Antibody Fv variants against a Domibacillus DnaD domain-containing protein

The target was a DnaD domain-containing protein from Domibacillus, possibly a single domain of it.

Target sequence: MTEDERKIITYVREVSTAQLVQELSDGKLLGTDLRAIGKLRLYRLPEEVKNVLLYCAKCKMSKHINYRDVYKIAARWNRLRVQTAEEAFELAKQEGCFQQQK

Starting Fv, numbered sequentially along each chain: VH: QVQLVQSGAEVKKPGASVKVSCKAFGYNFELHAMHWVRQAPGQGLEWVGWIIPLLNKTKYAQKFQGRVTMTRDTSISTAYMELSRLRSDDTAVYYCARLEDFLGKEPVAVWGQGTMVTVSS VL: DIQMTQSPSSVSASVGDRVTIACRASQDIYNNLNWYQQRPGKAPQLLIYAASNLQSGVPSRFSGSGSGTDFTLTINSLQPEDFATYYCQQYLNMPLTFGGGTKLEIK

Predicted complex (target, then binder):
Amino acid sequence: MTEDERKIITYVREVSTAQLVQELSDGKLLGTDLRAIGKLRLYRLPEEVKNVLLYCAKCKMSKHINYRDVYKIAARWNRLRVQTAEEAFELAKQEGCFQQQK
Amino acid sequence: QVQLVQSGAEVKKPGASVKVSCKAFGYNFELHAMHWVRQAPGQGLEWVGWIIPLLNKTKYAQKFQGRVTMTRDTSISTAYMELSRLRSDDTAVYYCARLEDFLGKEPVAVWGQGTMVTVSS
Amino acid sequence: DIQMTQSPSSVSASVGDRVTIACRASQDIYNNLNWYQQRPGKAPQLLIYAASNLQSGVPSRFSGSGSGTDFTLTINSLQPEDFATYYCQQYLNMPLTFGGGTKLEIK
Repeated sequence: MTEDERKIITYVREVSTAQLVQELSDGKLLGTDLRAIGKLRLYRLPEEVKNVLLYCAKCKMSKHINYRDVYKIAARWNRLRVQTAEEAFELAKQEGCFQQQK
Repeated sequence: QVQLVQSGAEVKKPGASVKVSCKAFGYNFELHAMHWVRQAPGQGLEWVGWIIPLLNKTKYAQKFQGRVTMTRDTSISTAYMELSRLRSDDTAVYYCARLEDFLGKEPVAVWGQGTMVTVSS
Repeated sequence: DIQMTQSPSSVSASVGDRVTIACRASQDIYNNLNWYQQRPGKAPQLLIYAASNLQSGVPSRFSGSGSGTDFTLTINSLQPEDFATYYCQQYLNMPLTFGGGTKLEIK
């Protein structure tokens, strides 16, 4: 695990979901963001796990994951009982998050 | 205990620059945005900008764009605000602040003690 | 940017009075509104967050209400220590913006 990856994991563990989305969205929360945060409460996932998923959705350095994709992935991770930011981060890599495109 | 301690008062001439420091205690400095807010004597609160230390990202209020630079040194948990080409209407108390909570949980709202910057001819 | 309009700019009131202060946002900010108290020479202190929730240690005579664009801070049974300036502040979007302030003066 690289130092940069460790910083991302610590960030998603320490920062609230709304603050994370706002910070990754150039300081702005849209109505669609607030609805997505609310809808994610329907899934029994730790906040840090939801934060990894939202990081992927808002980060422009990786594959684009829209909110519809977020809900599909959240349902799958809920079934897999994903419990930590570390587990979520490794699964997010498998979803194409954090990979550079050629 | 979360605490922000700012550098001391400054007296500057018009055209000069000032750099105010804000040292953070009691939390992981790198993970939390730092805001800068100023207040001219007898006037209201005005947001200057913020820095998100982890992302190394800044955003400044439009009126300060081009004159303000916000930086940080994570090794000493310190944020900086530099304001250049000072003029008399920049005379104000400058605050750093950690302001967090967007979902109705009890927030972190911790302000530094303020730094008086006086710009006199 | 989201403009915050606060009224009145000053209030003169007696101990025991009920005081209300209004704040209006230029667009829907939902409940993303803080109220601060600032005493002379001091940094602002948070009173109310998320429009209506009291910060720990804030007396119950303070209350906040409203959502969307219209918000109110109410002080019931005004006390001498409530002499201060009050600010609303939205935190939905950067730049953070503050109301112009309401200076509360005791008669």

All structures and binding outcomes here were predicted by computer, and none was measured.

The first design changed heavy-chain phenylalanine 102, a CDR-H3 residue that only grazed target Ser16, to serine. Predicted affinity stayed about level, and the starting Fv remained the parent. The serine grazed Ser16 too. Heavy-chain His32 and Asp101 picked up contacts with target Glu14 and Gln19, respectively, while heavy-chain Leu31 came off target Tyr11. In this parent the ring seemed to contribute little.

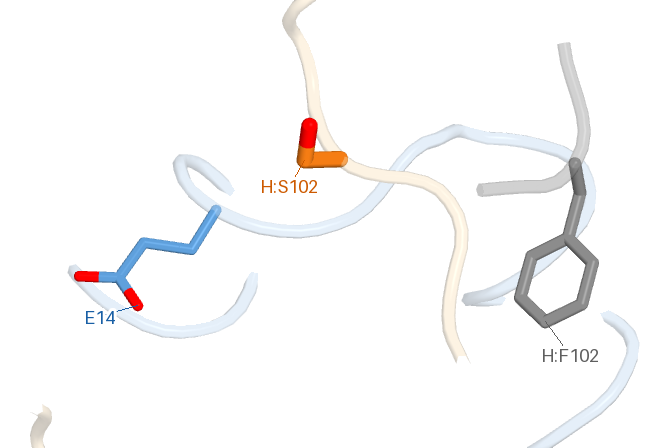
Heavy-chain phenylalanine 102 (gray, the old side chain) to serine (orange, the new one), with target Glu14 in blue. In every panel, a dashed line is a polar contact in that particular model; a bond that most other predictions lack is treated as absent in the text.

In CDR-H1, heavy-chain glutamate 30, which lay against target Lys7 and formed a salt bridge with it, was mutated to proline. The calculation strongly disfavored this design and could not place it reliably on the target. Proline has no charge to offer the lysine and also constrains the backbone, either of which may have mattered.

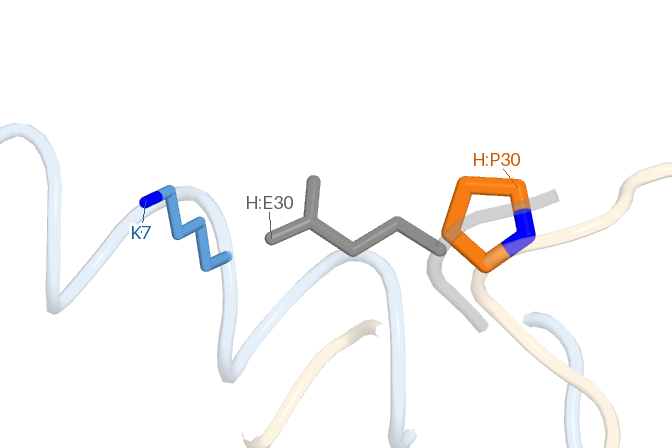
Heavy-chain glutamate 30 to proline, with target Lys7.

The next design paired heavy-chain tryptophan 50 to isoleucine with heavy-chain isoleucine 52 to methionine. Both CDR-H2 residues had rested on target Glu23, and the tryptophan also covered target Gly27. Predicted affinity fell. Neither replacement held a consistent contact, and heavy-chain Leu54 left target Lys7, although contacts formed elsewhere with target Glu14 and Ser16. Lost packing around Glu23 was the likely cause, but the mutations could not be judged separately.

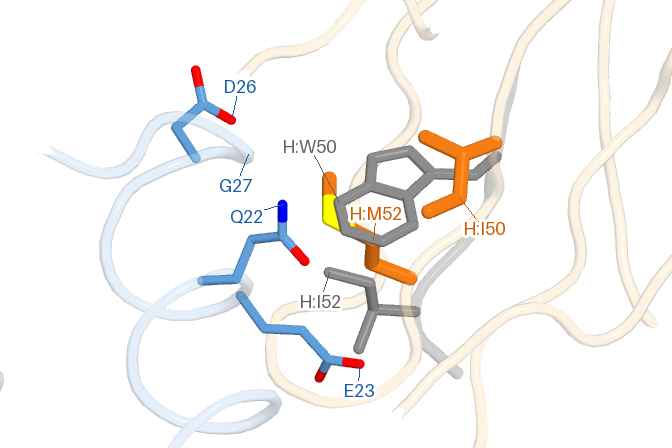
Heavy-chain tryptophan 50 to isoleucine and isoleucine 52 to methionine, with target Gln22, Glu23, Asp26 and Gly27.

Light-chain tyrosine 30, which sat against target Leu34 from CDR-L1, was changed to leucine. This was predicted to impair binding severely, and no dependable complex emerged. Leucine is hydrophobic but shorter than tyrosine, so it may have lacked the reach and flat face needed to cover Leu34.

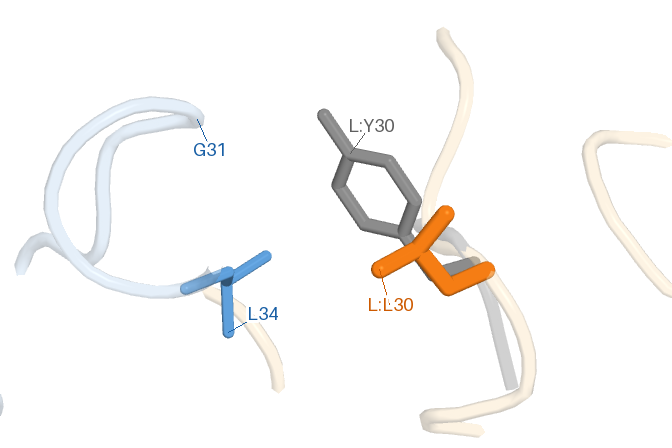
Light-chain tyrosine 30 to leucine, with target Gly31 and Leu34.

Another design took light-chain leucine 92 to tyrosine in CDR-L3. The leucine had touched target Leu29 and made a backbone hydrogen bond to target Gln22. Predicted affinity dropped sharply. The modelled placement was uncertain, so crowding of the leucine-to-leucine contact by the larger ring was only a plausible explanation.

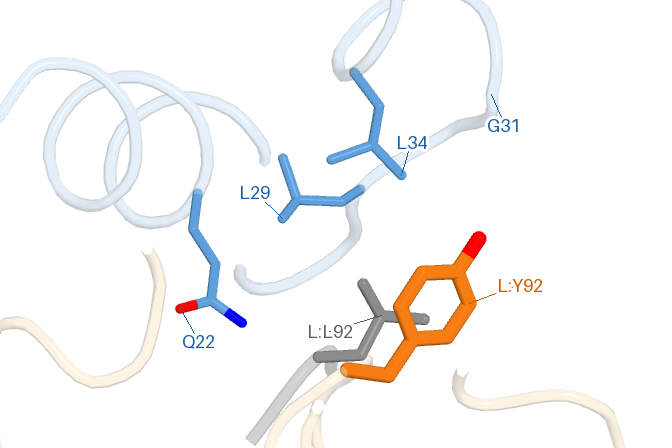
Light-chain leucine 92 to tyrosine, with target Gln22, Leu29, Gly31 and Leu34.

Heavy-chain isoleucine 52, packed against target Glu23, was then mutated to lysine. The design was heavily disfavored by the calculation, which found no convincing bound arrangement. Although lysine complements glutamate in charge, the isoleucine probably supplied a close nonpolar fit that a long, charged side chain could not reproduce.

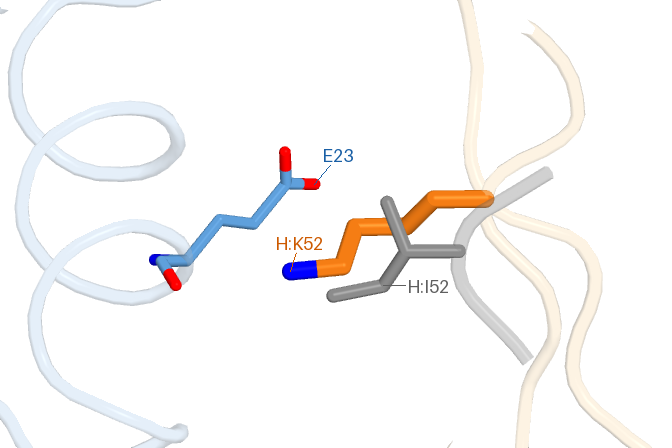
Heavy-chain isoleucine 52 to lysine, with target Glu23.

In CDR-L3, light-chain methionine 94 was changed to serine. The methionine had lain over target Gly27, and their backbones shared a hydrogen bond. A large fall in predicted affinity followed, with the Fv's position left unresolved. Serine can make the same backbone bond, which suggested that this parent relied on the methionine's packing.

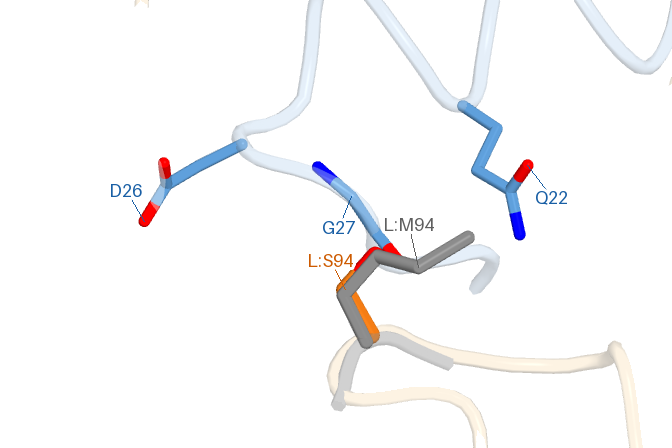
Light-chain methionine 94 to serine, with target Gln22, Asp26 and Gly27.

Heavy-chain glutamate 30, the salt-bridge partner of target Lys7, was next mutated to glycine. The mutation was predicted to impair binding. Glycine made no lasting contact, and heavy-chain Leu31 lost target Tyr11, though heavy-chain Asp101 gained a backbone hydrogen bond to target Gln19. Together with the proline result, this pointed to a useful charge pair, with proline perhaps adding a backbone penalty.

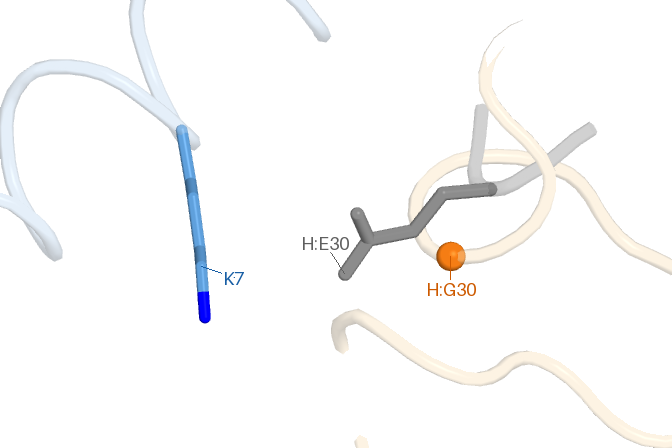
Heavy-chain glutamate 30 to glycine, with target Lys7.

One design combined heavy-chain leucine 103 to valine, in CDR-H3, with light-chain leucine 92 to glutamate. The former leucine had contacted target Ala18, and the latter target Leu29 and Gln22. Predicted affinity fell steeply, and the model gave no trustworthy interface. A charge beside the nonpolar Leu29 could have been costly, but an effect of the valine could not be excluded.

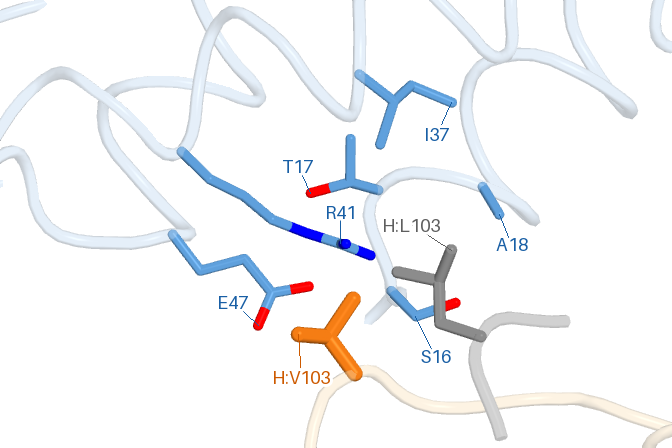
Heavy-chain leucine 103 to valine, with target residues including Ser16, Thr17 and Ala18.

Light-chain methionine 94, on target Gly27, was also mutated to leucine. The calculation disfavored this by a wide margin and did not settle on a binding mode. Hydrophobicity alone apparently was not enough in this parent, where the flexible, unbranched methionine may have fitted the target loop better than either leucine or serine.

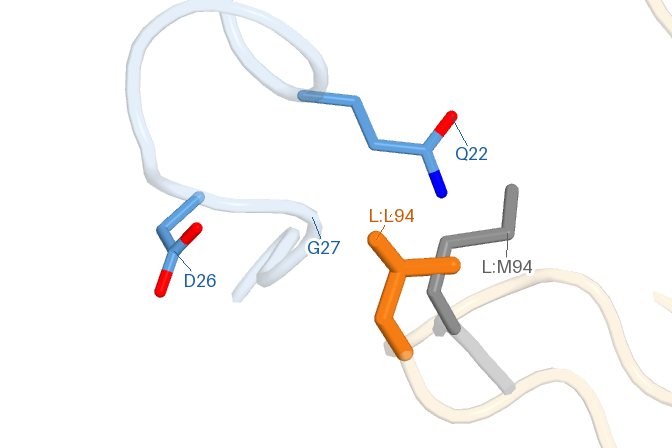
Light-chain methionine 94 to leucine, with target Gln22, Asp26 and Gly27.

Still on the starting Fv, heavy-chain leucine 103, which leaned on target Ala18, was changed to serine. Predicted affinity rose, and this design became the parent. The serine only brushed target Ser16, and heavy-chain Glu100 no longer packed against target Gln19, but heavy-chain Phe102 now reached target Leu29. A smaller residue at 103 may have let CDR-H3 settle with the neighboring ring against the target.

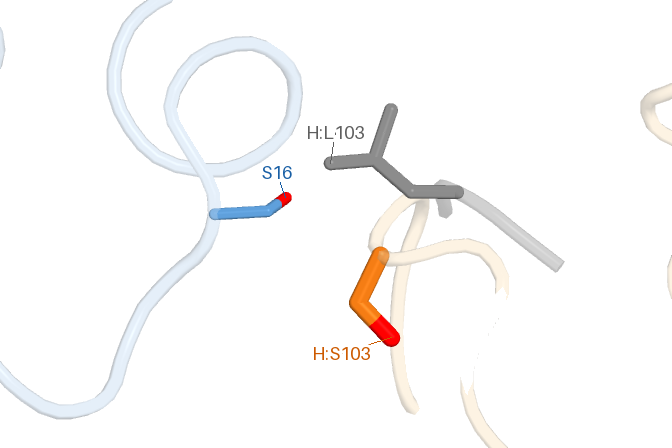
Heavy-chain leucine 103 to serine, with target Ser16.

With that serine in place, heavy-chain leucine 31 was mutated to valine. This CDR-H1 leucine had spanned Thr10, Tyr11 and Glu14 on a target helix. The mutation was predicted to improve binding and was carried into the parent. Valine kept Thr10 and Tyr11, while heavy-chain His32 took over the packing against Glu14. Heavy-chain Lys59 lost its packing against target Asp26. The shorter side chain probably preserved the nonpolar contact while making room for the histidine.

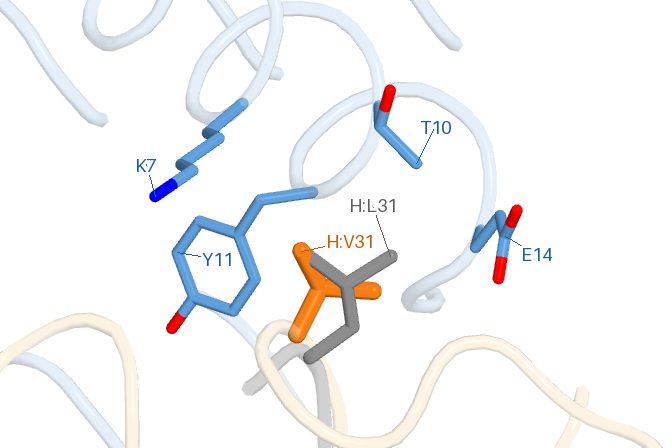
Heavy-chain leucine 31 to valine, with target Lys7, Thr10, Tyr11 and Glu14.

The following design changed heavy-chain histidine 32, which both touched and hydrogen-bonded to target Glu14, to asparagine. Predicted affinity fell far below the parent's. Asparagine found no stable partner, heavy-chain Glu30 lost its packing and salt bridge with target Lys7, and heavy-chain Val31 left target Thr10. New contacts with target Tyr11 and Gly31 did not compensate. The histidine appeared to hold much of CDR-H1 against the helix.

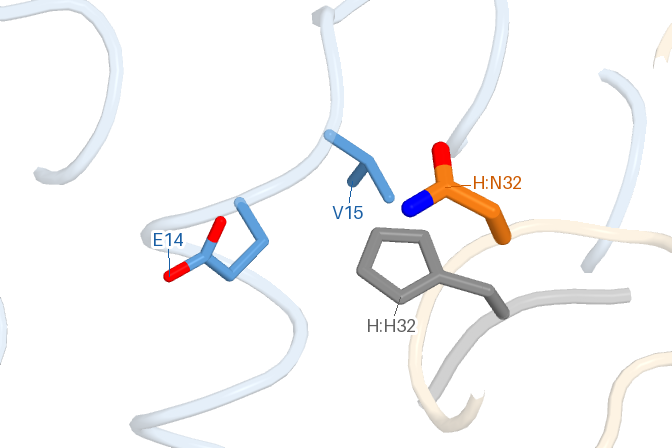
Heavy-chain histidine 32 to asparagine, with target Glu14 and Val15.

Heavy-chain asparagine 28 to aspartate was tested together with heavy-chain aspartate 101 to glutamate. Asn28 in CDR-H1 had skimmed target Thr10 and Glu14, and Asp101 in CDR-H3 had made a backbone hydrogen bond to target Gln19. The calculation showed no clear preference, so the parent was kept. Both replacements repeated the old contacts, as might be expected where one was marginal and the other used the main chain.

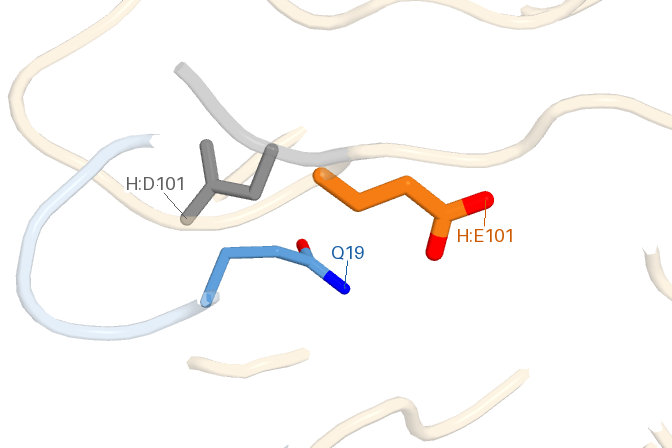
Heavy-chain aspartate 101 to glutamate, with target Gln19.

Heavy-chain leucine 54 to valine was then combined with heavy-chain aspartate 101 to leucine. Leu54 in CDR-H2 had rested against target Lys7 and Tyr11, and Asp101 had its backbone bond to target Gln19. The pair was favored by the calculation, and both mutations entered the parent. Those contacts all persisted, and heavy-chain Leu55 gained packing against target Tyr11, Glu23 and Leu24. The smaller valine may have let its neighbor move closer, or removing a negative charge at 101 may have eased burial of CDR-H3. Neither mutation was tested alone.

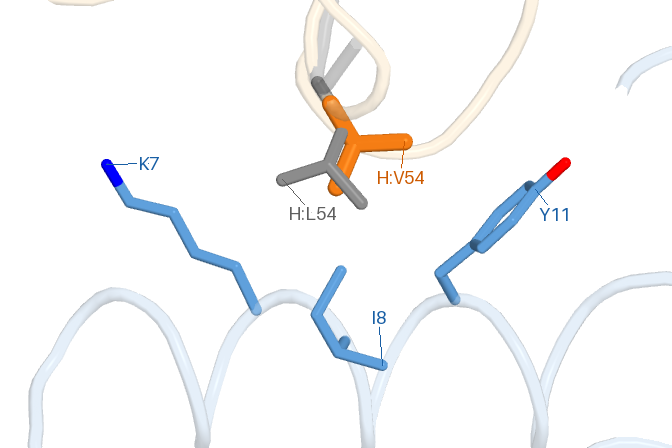
Heavy-chain leucine 54 to valine, with target Lys7, Ile8 and Tyr11.

The next mutations were heavy-chain leucine 55 to valine and heavy-chain leucine 99 to tyrosine. Leu55 had bridged target Tyr11, Glu23 and Leu24, whereas Leu99 in CDR-H3 scarcely met target Gln19. Together they were predicted to impair binding, and neither was kept. Val55 retained only a faint contact with Leu24, and heavy-chain Glu30 and Val54 both came away from target Lys7. Tyr99 made a backbone hydrogen bond to Gln19, and other hydrogen bonds formed to target Lys7 and Asp26. The lost packing and salt bridge probably outweighed these gains, though each mutation's share was unknown.

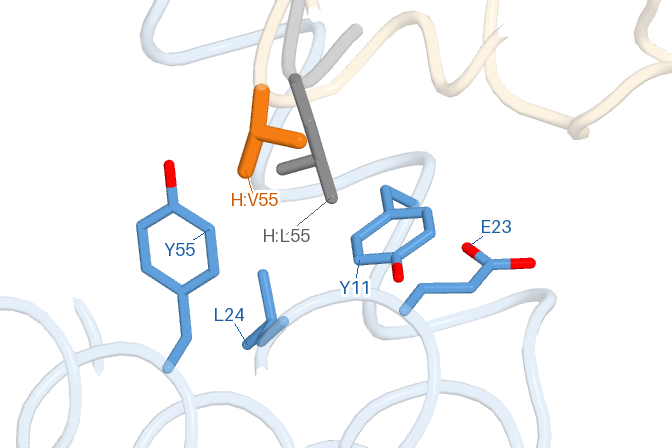
Heavy-chain leucine 55 to valine, with target Tyr11, Glu23, Leu24 and Tyr55.

Within CDR-H2, heavy-chain tryptophan 50 to tyrosine was paired with heavy-chain valine 54 to tryptophan. Trp50 had covered target Glu23 and Gly27, and Val54 had touched target Lys7 and Tyr11. Predicted affinity hardly moved, and the parent stood. Tyr50 met its partners only lightly, while Trp54 kept the valine's contacts and added target Ile8 and Tyr55. Heavy-chain Lys57 bonded to the backbone of target Glu23, but heavy-chain Asn28 and Leu55 lost target Glu14 and Tyr11, respectively. Gains and losses may have cancelled.

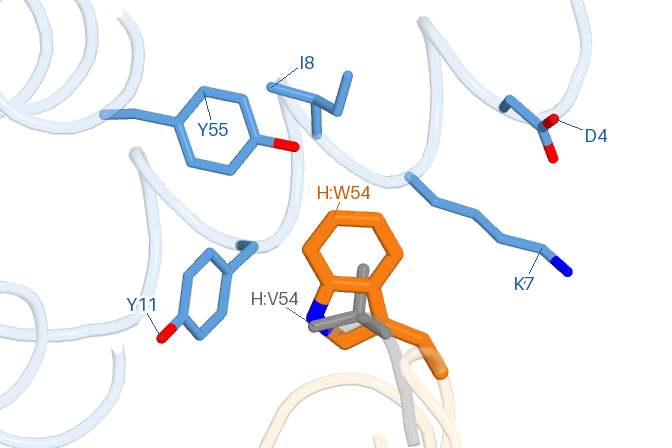
Heavy-chain valine 54 to tryptophan, with target Asp4, Lys7, Ile8, Tyr11 and Tyr55.

In CDR-L3, light-chain asparagine 93 to glutamine accompanied light-chain methionine 94 to serine. Asn93 had lain against target Lys28 and hydrogen-bonded to the backbone of target Leu29, while Met94 engaged target Gly27. Binding was predicted to be essentially unchanged, and the parent was retained. Gln93 reproduced the asparagine's contacts. Ser94 lost the packing but kept the backbone bond to Gly27 and added one to Lys28. Heavy-chain Lys59 traded its salt bridge with target Asp26 for a bond to that residue's backbone and sat near the like-charged Lys28. Serine had been very costly in the starting Fv, so the accumulated heavy-chain mutations or the adjacent glutamine may have made it tolerable.

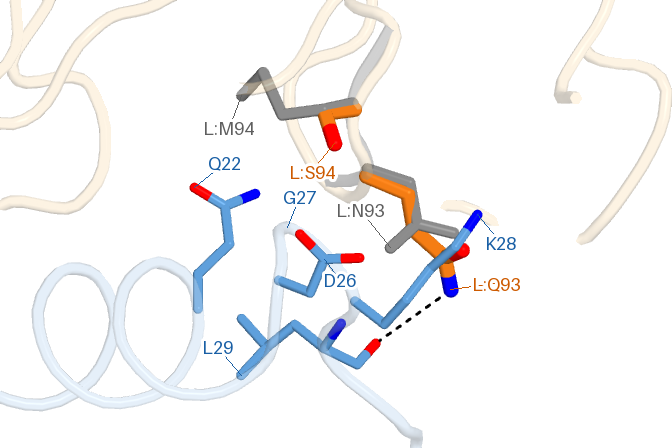
Light-chain asparagine 93 to glutamine and methionine 94 to serine, with target Gln22, Asp26, Gly27, Lys28 and Leu29.

The best design overall carried four heavy-chain mutations: leucine 31 to valine, leucine 54 to valine, aspartate 101 to leucine and leucine 103 to serine. Its predicted affinity was far above that of the starting Fv, and its interface was modelled with confidence.

Final Fv: VH: QVQLVQSGAEVKKPGASVKVSCKAFGYNFEVHAMHWVRQAPGQGLEWVGWIIPVLNKTKYAQKFQGRVTMTRDTSISTAYMELSRLRSDDTAVYYCARLELFSGKEPVAVWGQGTMVTVSS VL: DIQMTQSPSSVSASVGDRVTIACRASQDIYNNLNWYQQRPGKAPQLLIYAASNLQSGVPSRFSGSGSGTDFTLTINSLQPEDFATYYCQQYLNMPLTFGGGTKLEIK

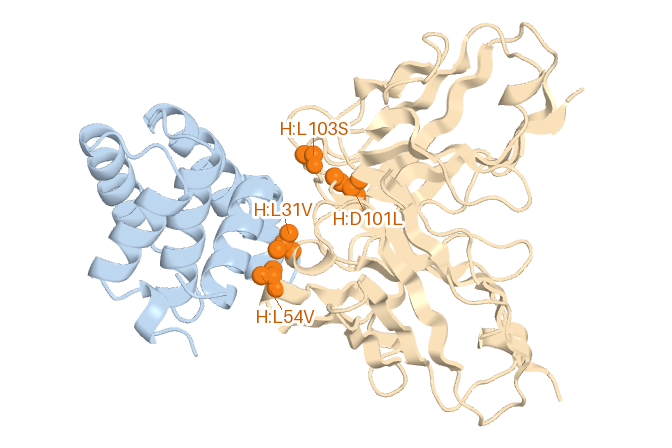
The final complex, with the target in pale blue, the Fv in pale orange and the mutated side chains as orange spheres.

Along the target helix bearing Lys7, Thr10, Tyr11 and Glu14, the predictions favored an acidic residue at heavy-chain 30 for the lysine, a compact hydrophobe at 31 and histidine at 32 for the glutamate. Across target Tyr11, Glu23, Leu24 and Gly27, they favored nonpolar cover from heavy-chain Trp50, Ile52, Val54 and Leu55, although tyrosine at 50 with tryptophan at 54 did about as well. In CDR-H3 they preferred a small serine at heavy-chain 103, beside a Phe102 that came to lie against target Ala18, Gln19, Gln22 and Leu29. Heavy-chain 101 bonded to Gln19 through its backbone whether its side chain was acidic or nonpolar.

On the light chain, the predictions favored the Tyr30 ring against target Leu34 and Leu92 against target Leu29, with CDR-L3 hydrogen-bonding to target Gln22 and to the backbone of target Gly27 and Leu29. Methionine was the safest choice at light-chain 94. The calculation argued against proline or glycine at heavy-chain 30, asparagine at heavy-chain 32, lysine at heavy-chain 52, leucine at light-chain 30 or 94, and tyrosine at light-chain 92. Isoleucine at heavy-chain 50, valine at heavy-chain 55 and glutamate at light-chain 92 also looked risky, though each appeared only alongside another mutation.